The binder covered a mostly helical surface of a DUF892 family protein from Bacteroidota, where two neighboring helices and the short loop joining them presented a mix of hydrophobic and charged side chains. The binder was a helical miniprotein of 72 residues that met this surface mainly with its second and third helices. Every structure and binding outcome here was predicted by computation, and none was measured.

Target sequence: MNATNIQDFSTLLQRLWSIENLLVEAMPGMIEKASNLGLQKSLAHHFEETRQHKVAIEAICKQLGIDPTGGEPDMGLQEILKQGDKELSKGSAETSGEEIDAILINNALQVEQYEMDAYMPAGDAAEFAGFEGVSQRLRLTLAEERQADTKLRFLLKSLYSPTAEIGQMGN

Starting binder: SIEELRRRLEEAKEEFRRFLRENLGIDSEDFPEDDLIEAQQRAAQNPELLKRVQQKFRRYIRLFLALYRAEQ

This is the structural model for those sequences.
Amino acid sequence: MNATNIQDFSTLLQRLWSIENLLVEAMPGMIEKASNLGLQKSLAHHFEETRQHKVAIEAICKQLGIDPTGGEPDMGLQEILKQGDKELSKGSAETSGEEIDAILINNALQVEQYEMDAYMPAGDAAEFAGFEGVSQRLRLTLAEERQADTKLRFLLKSLYSPTAEIGQMGN
Amino acid sequence: SIEELRRRLEEAKEEFRRFLRENLGIDSEDFPEDDLIEAQQRAAQNPELLKRVQQKFRRYIRLFLALYRAEQ
């Protein structure tokens, strides 16, 4: 493996670590703000996965002699999280739990898409470099992010359709 | 301590599991999203019962987050 491939892959891992670290810091607040108990559970479960994703990147970096903290904080993810905080701060005491939940879900969906966009090229790079075990581990995380995305989309749909479903069942 | 928070978290989990079974007829081990949505729906016409569902689950979540913060 040439030096350019190793340096490029180190940058990808450092980016992933920054993304997961920022999320580990942000998610407790999101869990506390969630009104719907199903959403609150989904966020808490994914928070546990996020902590494990960060640990997995740290273990990979240790195995490869890479400092996971050697990059800059990920500006793209910081902006996504800042947008979510901004939307939540526009609320008032009369903002409904459903409105808060929709903001949280839409922000979390942007995060999941961002993570999938980051993990896919990292998994590909690991495979190209011959790091098969690393590639498998990163693809496992990618699959968990896809599952989180699917679950969030289901929850969002449930929030926007409860009246229509209740009307059909109750009559 | 961290060990005390773990014990309290397990107690809150067990209390909520028993509450769901005894009051709402929901047999749930780890409270998947569908079970929580169902619990809220079944309790919807009883404001005091709904409040109890929410309070017990949020106590569990508060302990979950407290344990995380203590481990930092």

The first mutant was F64→Y, on the binder's third helix, where the phenylalanine had packed against the target's F47 and E48. The prediction was a gain in affinity over the starting design. The tyrosine stayed against F47 and formed a hydrogen bond with E48. Its hydroxyl probably gave that carboxylate a polar partner while the ring preserved the aromatic packing. The swap was kept, and this mutant became the running best.

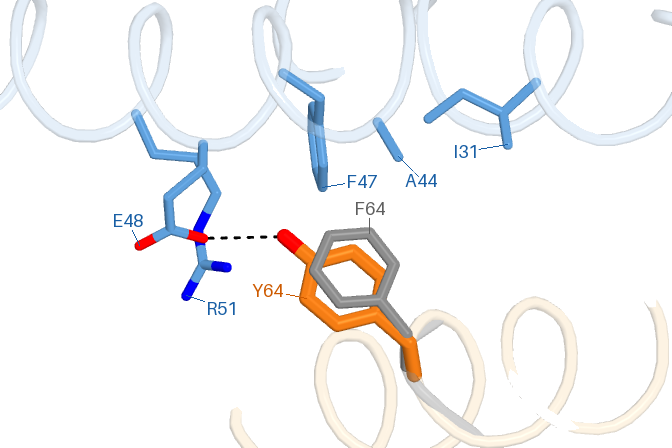
F64→Y beside the target's F47, E48 and R51, with the old side chain in gray, the new one in orange and target residues in blue. In every panel, a dashed line is a polar contact in that particular model; the text follows the consensus of the predictions, so the two can differ.

F57→L changed a ring on the same helix that lay across the target's L37, Q40 and K41. The model suggested that it left affinity far lower than before. Leucine reached only L37, and a new hydrogen bond from the binder's Y64 to the target's R51 did not compensate. The smaller side chain was apparently unable to cover the patch.

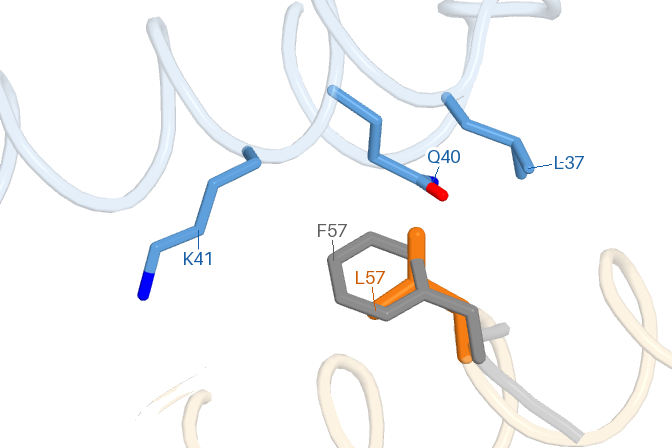
F57→L with the target's L37, Q40 and K41.

F57→Y added a hydroxyl to that same ring over the target's L37, Q40 and K41. This mutant was expected to bind much more weakly than the running best. Tyrosine touched the same residues, but the binder's I61 lost the target's Q40, and the binder's R58 came off the target's L37. The hydroxyl may have lacked room or a partner and nudged the helix. Together with the leucine result, this suggested a site sensitive to both size and polarity.

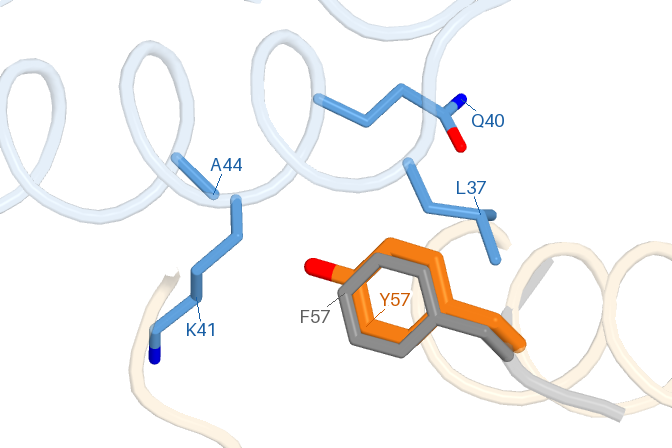
F57→Y among the target's L37, Q40, K41 and A44.

R58→M replaced a third-helix arginine that hydrogen-bonded to the backbone of the target's S35 and leaned on its L37. In the prediction, this form performed far worse than the running best. Methionine settled against the target's E32 and Q40 instead, while the binder's F57 lost the target's K41. Some contacts appeared nearby, with the binder's Q40, V53 and Q54 meeting the target's N36, L37 and S35, respectively. The likely cost was the loss of a charged hydrogen-bond donor beside the exposed backbone of the target's loop.

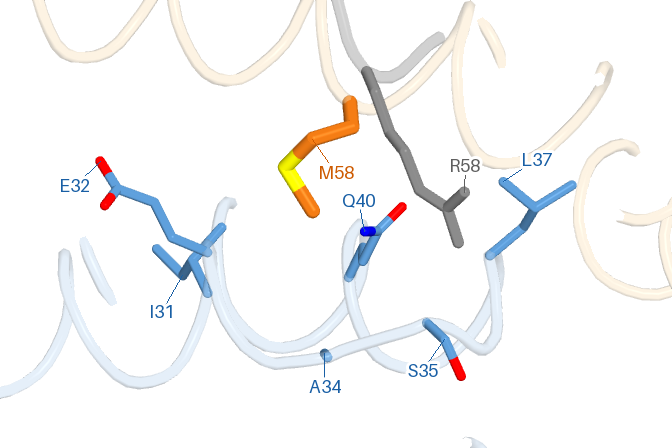
R58→M near the target's E32, S35, L37 and Q40.

The next mutant combined D30→N + F31→Y + A44→D + L65→Y. In the binder's loop, D30 had made a backbone hydrogen bond to the target's K41, which F31 only grazed. The binder's A44, on the second helix, had no lasting contact, and its L65, on the third, rested on the target's P28, I31 and E32. Applied to the running best, the set was predicted to disfavor binding strongly. The model could no longer place the binder with confidence. Tyrosine might have crowded the site of L65, but no swap could be singled out.

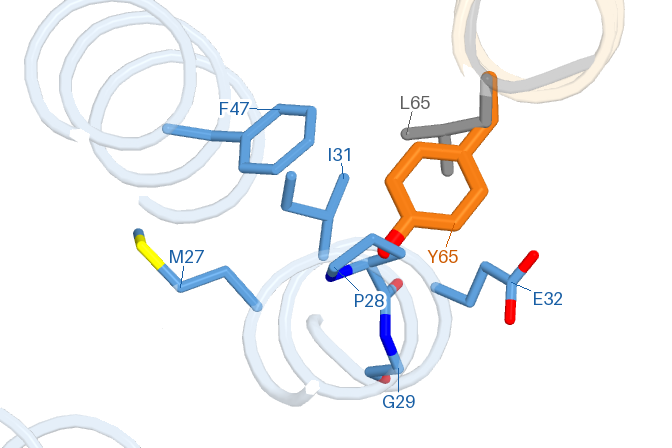
L65→Y, with the mutant laid onto the earlier design's pose, near the target's P28, I31 and E32.

Y68→L altered a residue near the end of the binder's third helix that packed against the target's F47 and R51. The computed result was a large loss in affinity. Leucine touched the target's F47 and P28 but left R51, which formed a salt bridge with the binder's E71. Farther away, the binder's D30 and R58 lost their hydrogen bonds to the target's K41 and S35. A broad ring probably suited this site because it could lie against both a phenylalanine and the flat end of an arginine.

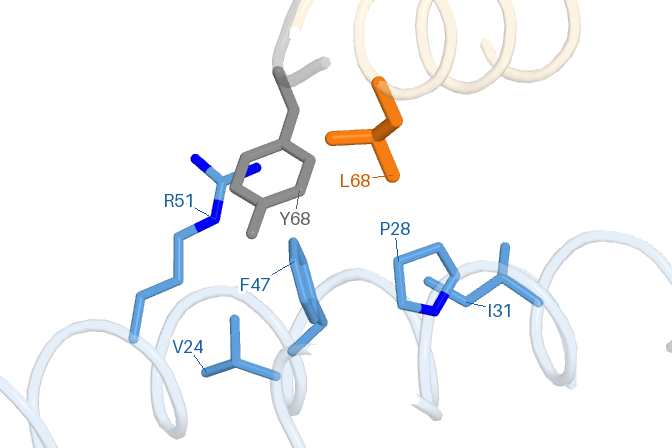
Y68→L with the target's P28, F47 and R51.

Q45→A shortened a binder loop residue that had no persistent contact with the target. According to the model, affinity stayed about where it was. Alanine made no contact either, so the position seemed to contribute little, and the swap was not kept.

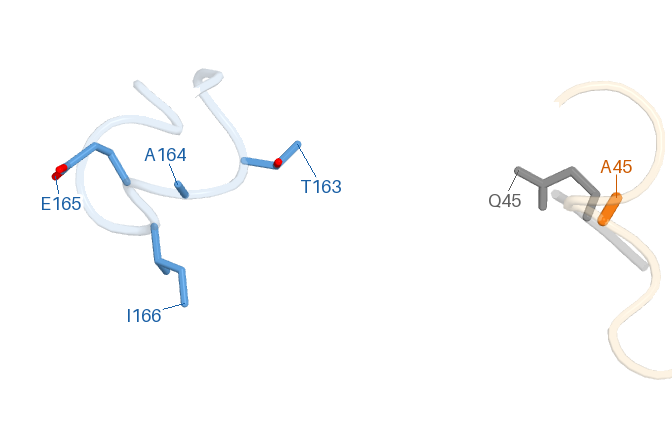
Q45→A near the target's T163, E165 and I166.

Q41→N trimmed a glutamine on the binder's second helix, which at this stage had no steady partner on the target. The expected binding was on par with the running best. Asparagine also stayed clear of the target, although the binder's Y68 picked up the target's P28. Exchanging one amide for another at the margin presumably mattered little, and the glutamine remained.

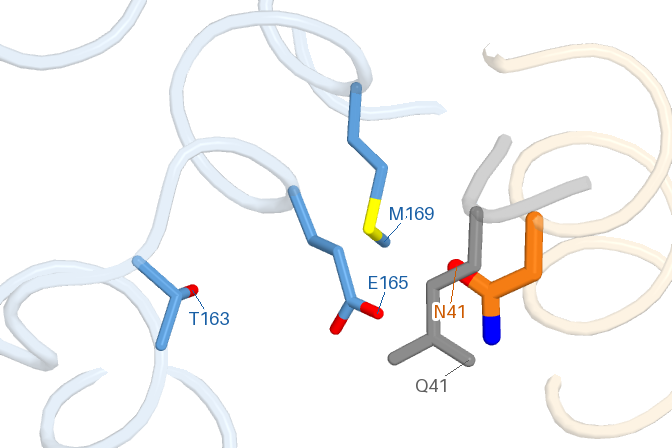
Q41→N near the target's T163, E165 and M169.

L36→M changed a leucine on the binder's second helix that sat against the target's L37 and K41. This form was modelled to perform better against the target than the running best. Methionine kept both partners, and its flexible, unbranched chain may have fitted between them more easily. The binder's Q40, V53 and Q54 gained contacts with the target's N36, L37 and S35, while the binder's D30 lost its hydrogen bond and R58 gave up its earlier hold on the loop. The same new contacts had appeared with R58→M, so they could not explain the gain alone. M36 joined Y64 in the running best.

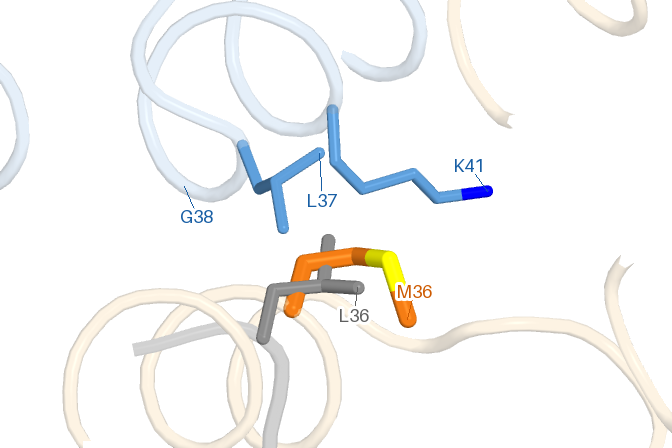
L36→M against the target's L37, G38 and K41.

F16→V + F31→L + Q40→N + R58→K came next. The binder's F16, on the first helix, had no regular contact with the target, and its F31 made a backbone hydrogen bond to the target's K41. The binder's Q40, on the second helix, packed against the target's N36 and L37 and hydrogen-bonded to the L37 backbone. Its R58 by then hydrogen-bonded to the target's S35 and to the backbone of E32 and A34. Together, the swaps were predicted to favor binding. V16 stayed off the target, L31 and N40 preserved their predecessors' contacts, and K58 retained the bond to A34. The binder's E33 also reached the target's H45, and its I37 reached the target's L155, though its Q54 and L65 each lost some packing. Conserving the polar groups may have let the binder settle more favorably, but no single swap could take the credit. All four were carried forward.

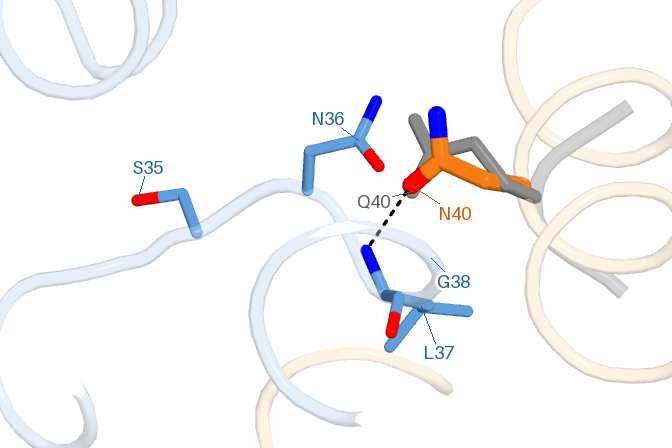
Q40→N beside the target's S35, N36, L37 and G38.

M36→W put the largest side chain where the binder's methionine packed against the target's L37 and K41. The calculation returned a steep loss in affinity, and no reliable bound arrangement emerged. A site that had accepted leucine and methionine probably had no room for a rigid indole.

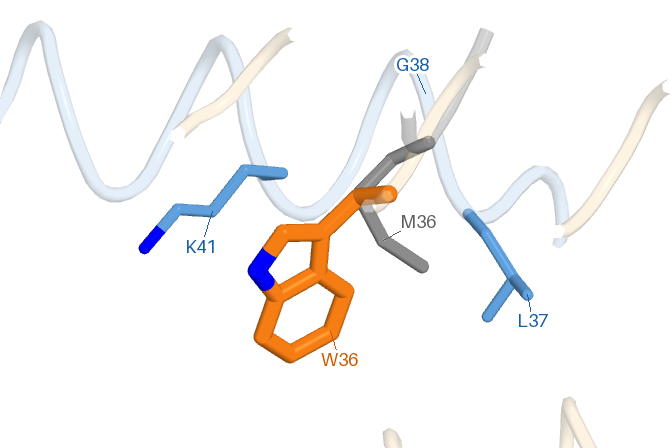
M36→W with the target's L37, G38 and K41.

E38→M removed a charge from the binder's second helix, at a position with no stable target contact. The model indicated roughly unchanged affinity. Methionine found no partner, and light packing by the binder's Q41 on the target's I166 and by its Q54 on the target's S35 disappeared. Those contacts were apparently dispensable, and the swap was set aside.

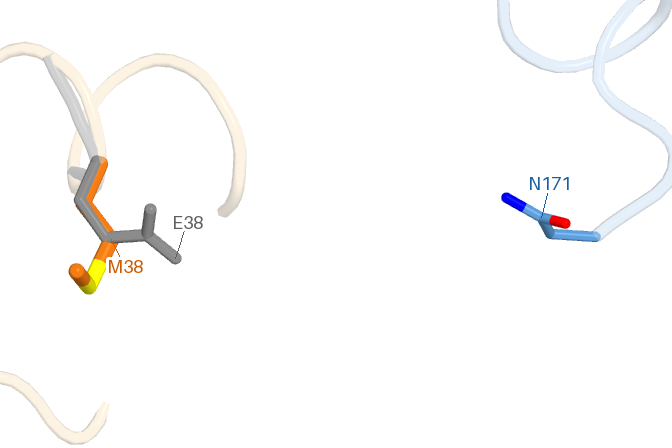
E38→M near the target's N171.

Another mutant carried L31→H + F57→L + K58→R + I61→S. The binder's L31 had made a backbone hydrogen bond to the target's K41, and its F57 had covered the target's L37, Q40 and K41. Its K58 had bonded to the backbone of the target's A34, and its I61 had packed against the target's I31 and Q40. Predicted binding was far weaker than for the running best, and the binder's placement became uncertain. F57→L had already been costly alone in an earlier design, and serine at 61 plausibly removed more hydrophobic packing, but the individual effects were not separable.

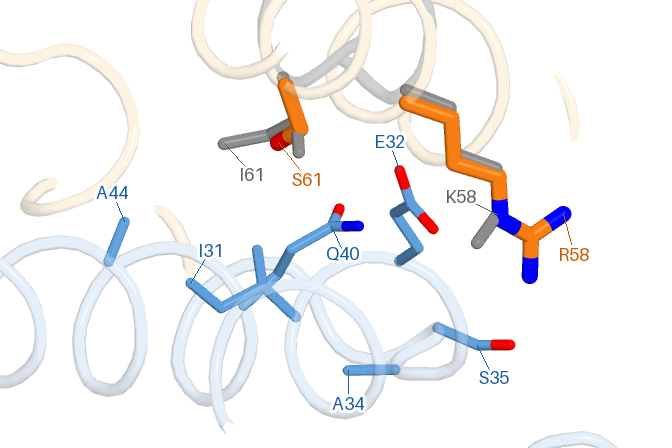
K58→R + I61→S, with the mutant laid onto the earlier design's pose, near the target's I31, A34, S35 and Q40.

I61→L moved the branch point of the third-helix side chain that lay on the target's I31 and Q40. In the model, this form performed about as well as the running best. Leucine held the same partners, while the binder's Q54 regained the target's L37 and its L65 regained the target's F47. Hydrophobic volume seemed to matter more here than exact shape. Isoleucine was retained.

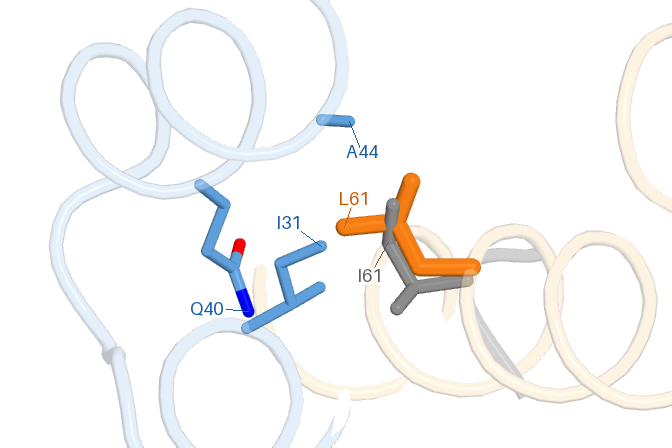
I61→L with the target's I31, Q40 and A44.

A39→E lengthened and charged a residue on the binder's second helix that only brushed the target's L37. Applied to the running best, it was computed to disfavor binding heavily. The glutamate did form a salt bridge with the target's K41. However, the binder's L31 lost its backbone hydrogen bond to that lysine, and the binder's E33 lost its packing on the target's K41 and S42. The new charge probably drew the lysine away from a more useful arrangement.

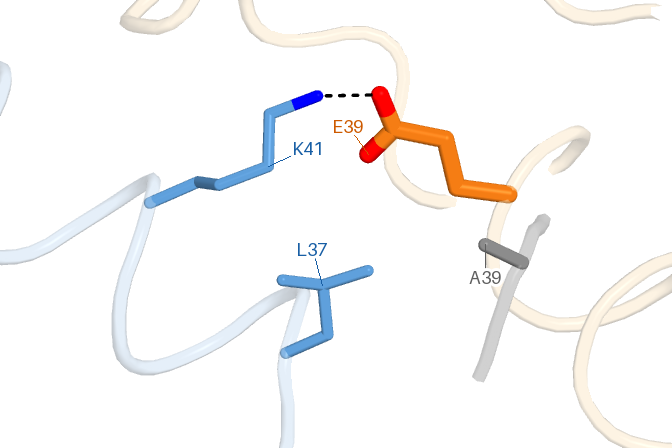
A39→E beside the target's L37 and K41.

D34→M + Y60→Q + L65→F + Y68→G altered the binder's second and third helices. D34 had only skimmed the target's M169, and Y60 had no consistent contact. L65 had packed against the target's P28, I31 and E32, and Y68 against its F47 and R51. The predicted outcome was a sharp drop in affinity. M34 and Q60 stayed off the target, F65 traded E32 for F47, and G68 scarcely reached R51. A new salt bridge from the binder's R62 to the target's E32 did not make up the difference. Losing the ring at 68 was a likely contributor, given Y68→L and glycine's poor fit in helices, although this mutant did not isolate it.

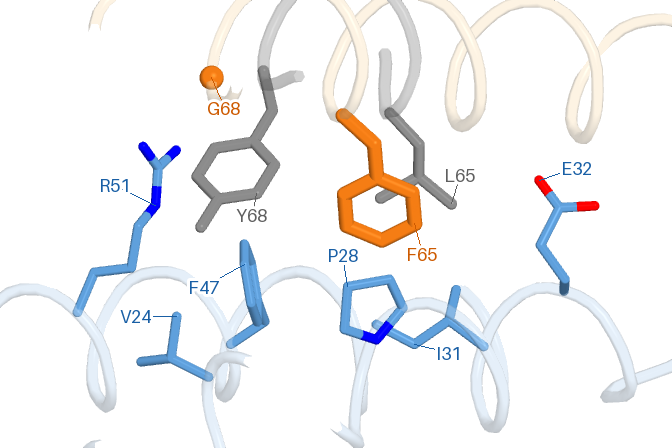
L65→F + Y68→G with the target's P28, I31, E32, F47 and R51.

The best design overall carried F64→Y, L36→M and the combined F16→V + F31→L + Q40→N + R58→K. It was predicted to bind far better than the starting design, with a confidently modelled interface.

Final binder: SIEELRRRLEEAKEEVRRFLRENLGIDSEDLPEDDMIEANQRAAQNPELLKRVQQKFKRYIRLYLALYRAEQ

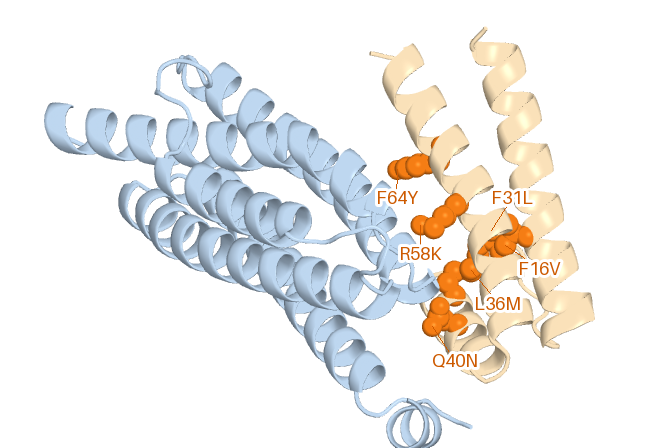
The whole final complex, with the target in pale blue, the binder in pale orange and the side chains that differ from the start as orange spheres.

The predictions favored a binder that enclosed the target's L37 and K41, with phenylalanine at binder position 57 and a flexible hydrophobic side chain, preferably methionine, at 36. Along the third helix they favored isoleucine or leucine at 61, and tyrosines at 64 and 68 facing the target's F47, with the hydroxyl of Y64 bonded to the target's E48. The target's loop appeared to suit hydrogen-bonding partners, namely an amide at binder position 40 and lysine or arginine at 58. The binder's L65 on the target's P28 and I31, and its salt bridges from E33 to the target's K151 and from R69 to the target's E32, completed the interface, though none was tested alone. Binder positions 38, 41 and 45 tolerated the swaps tried. The predictions argued against leucine or tyrosine at 57, tryptophan at 36, methionine at 58, removal of the ring at 68, and an acid at 39 that competed for the target's K41.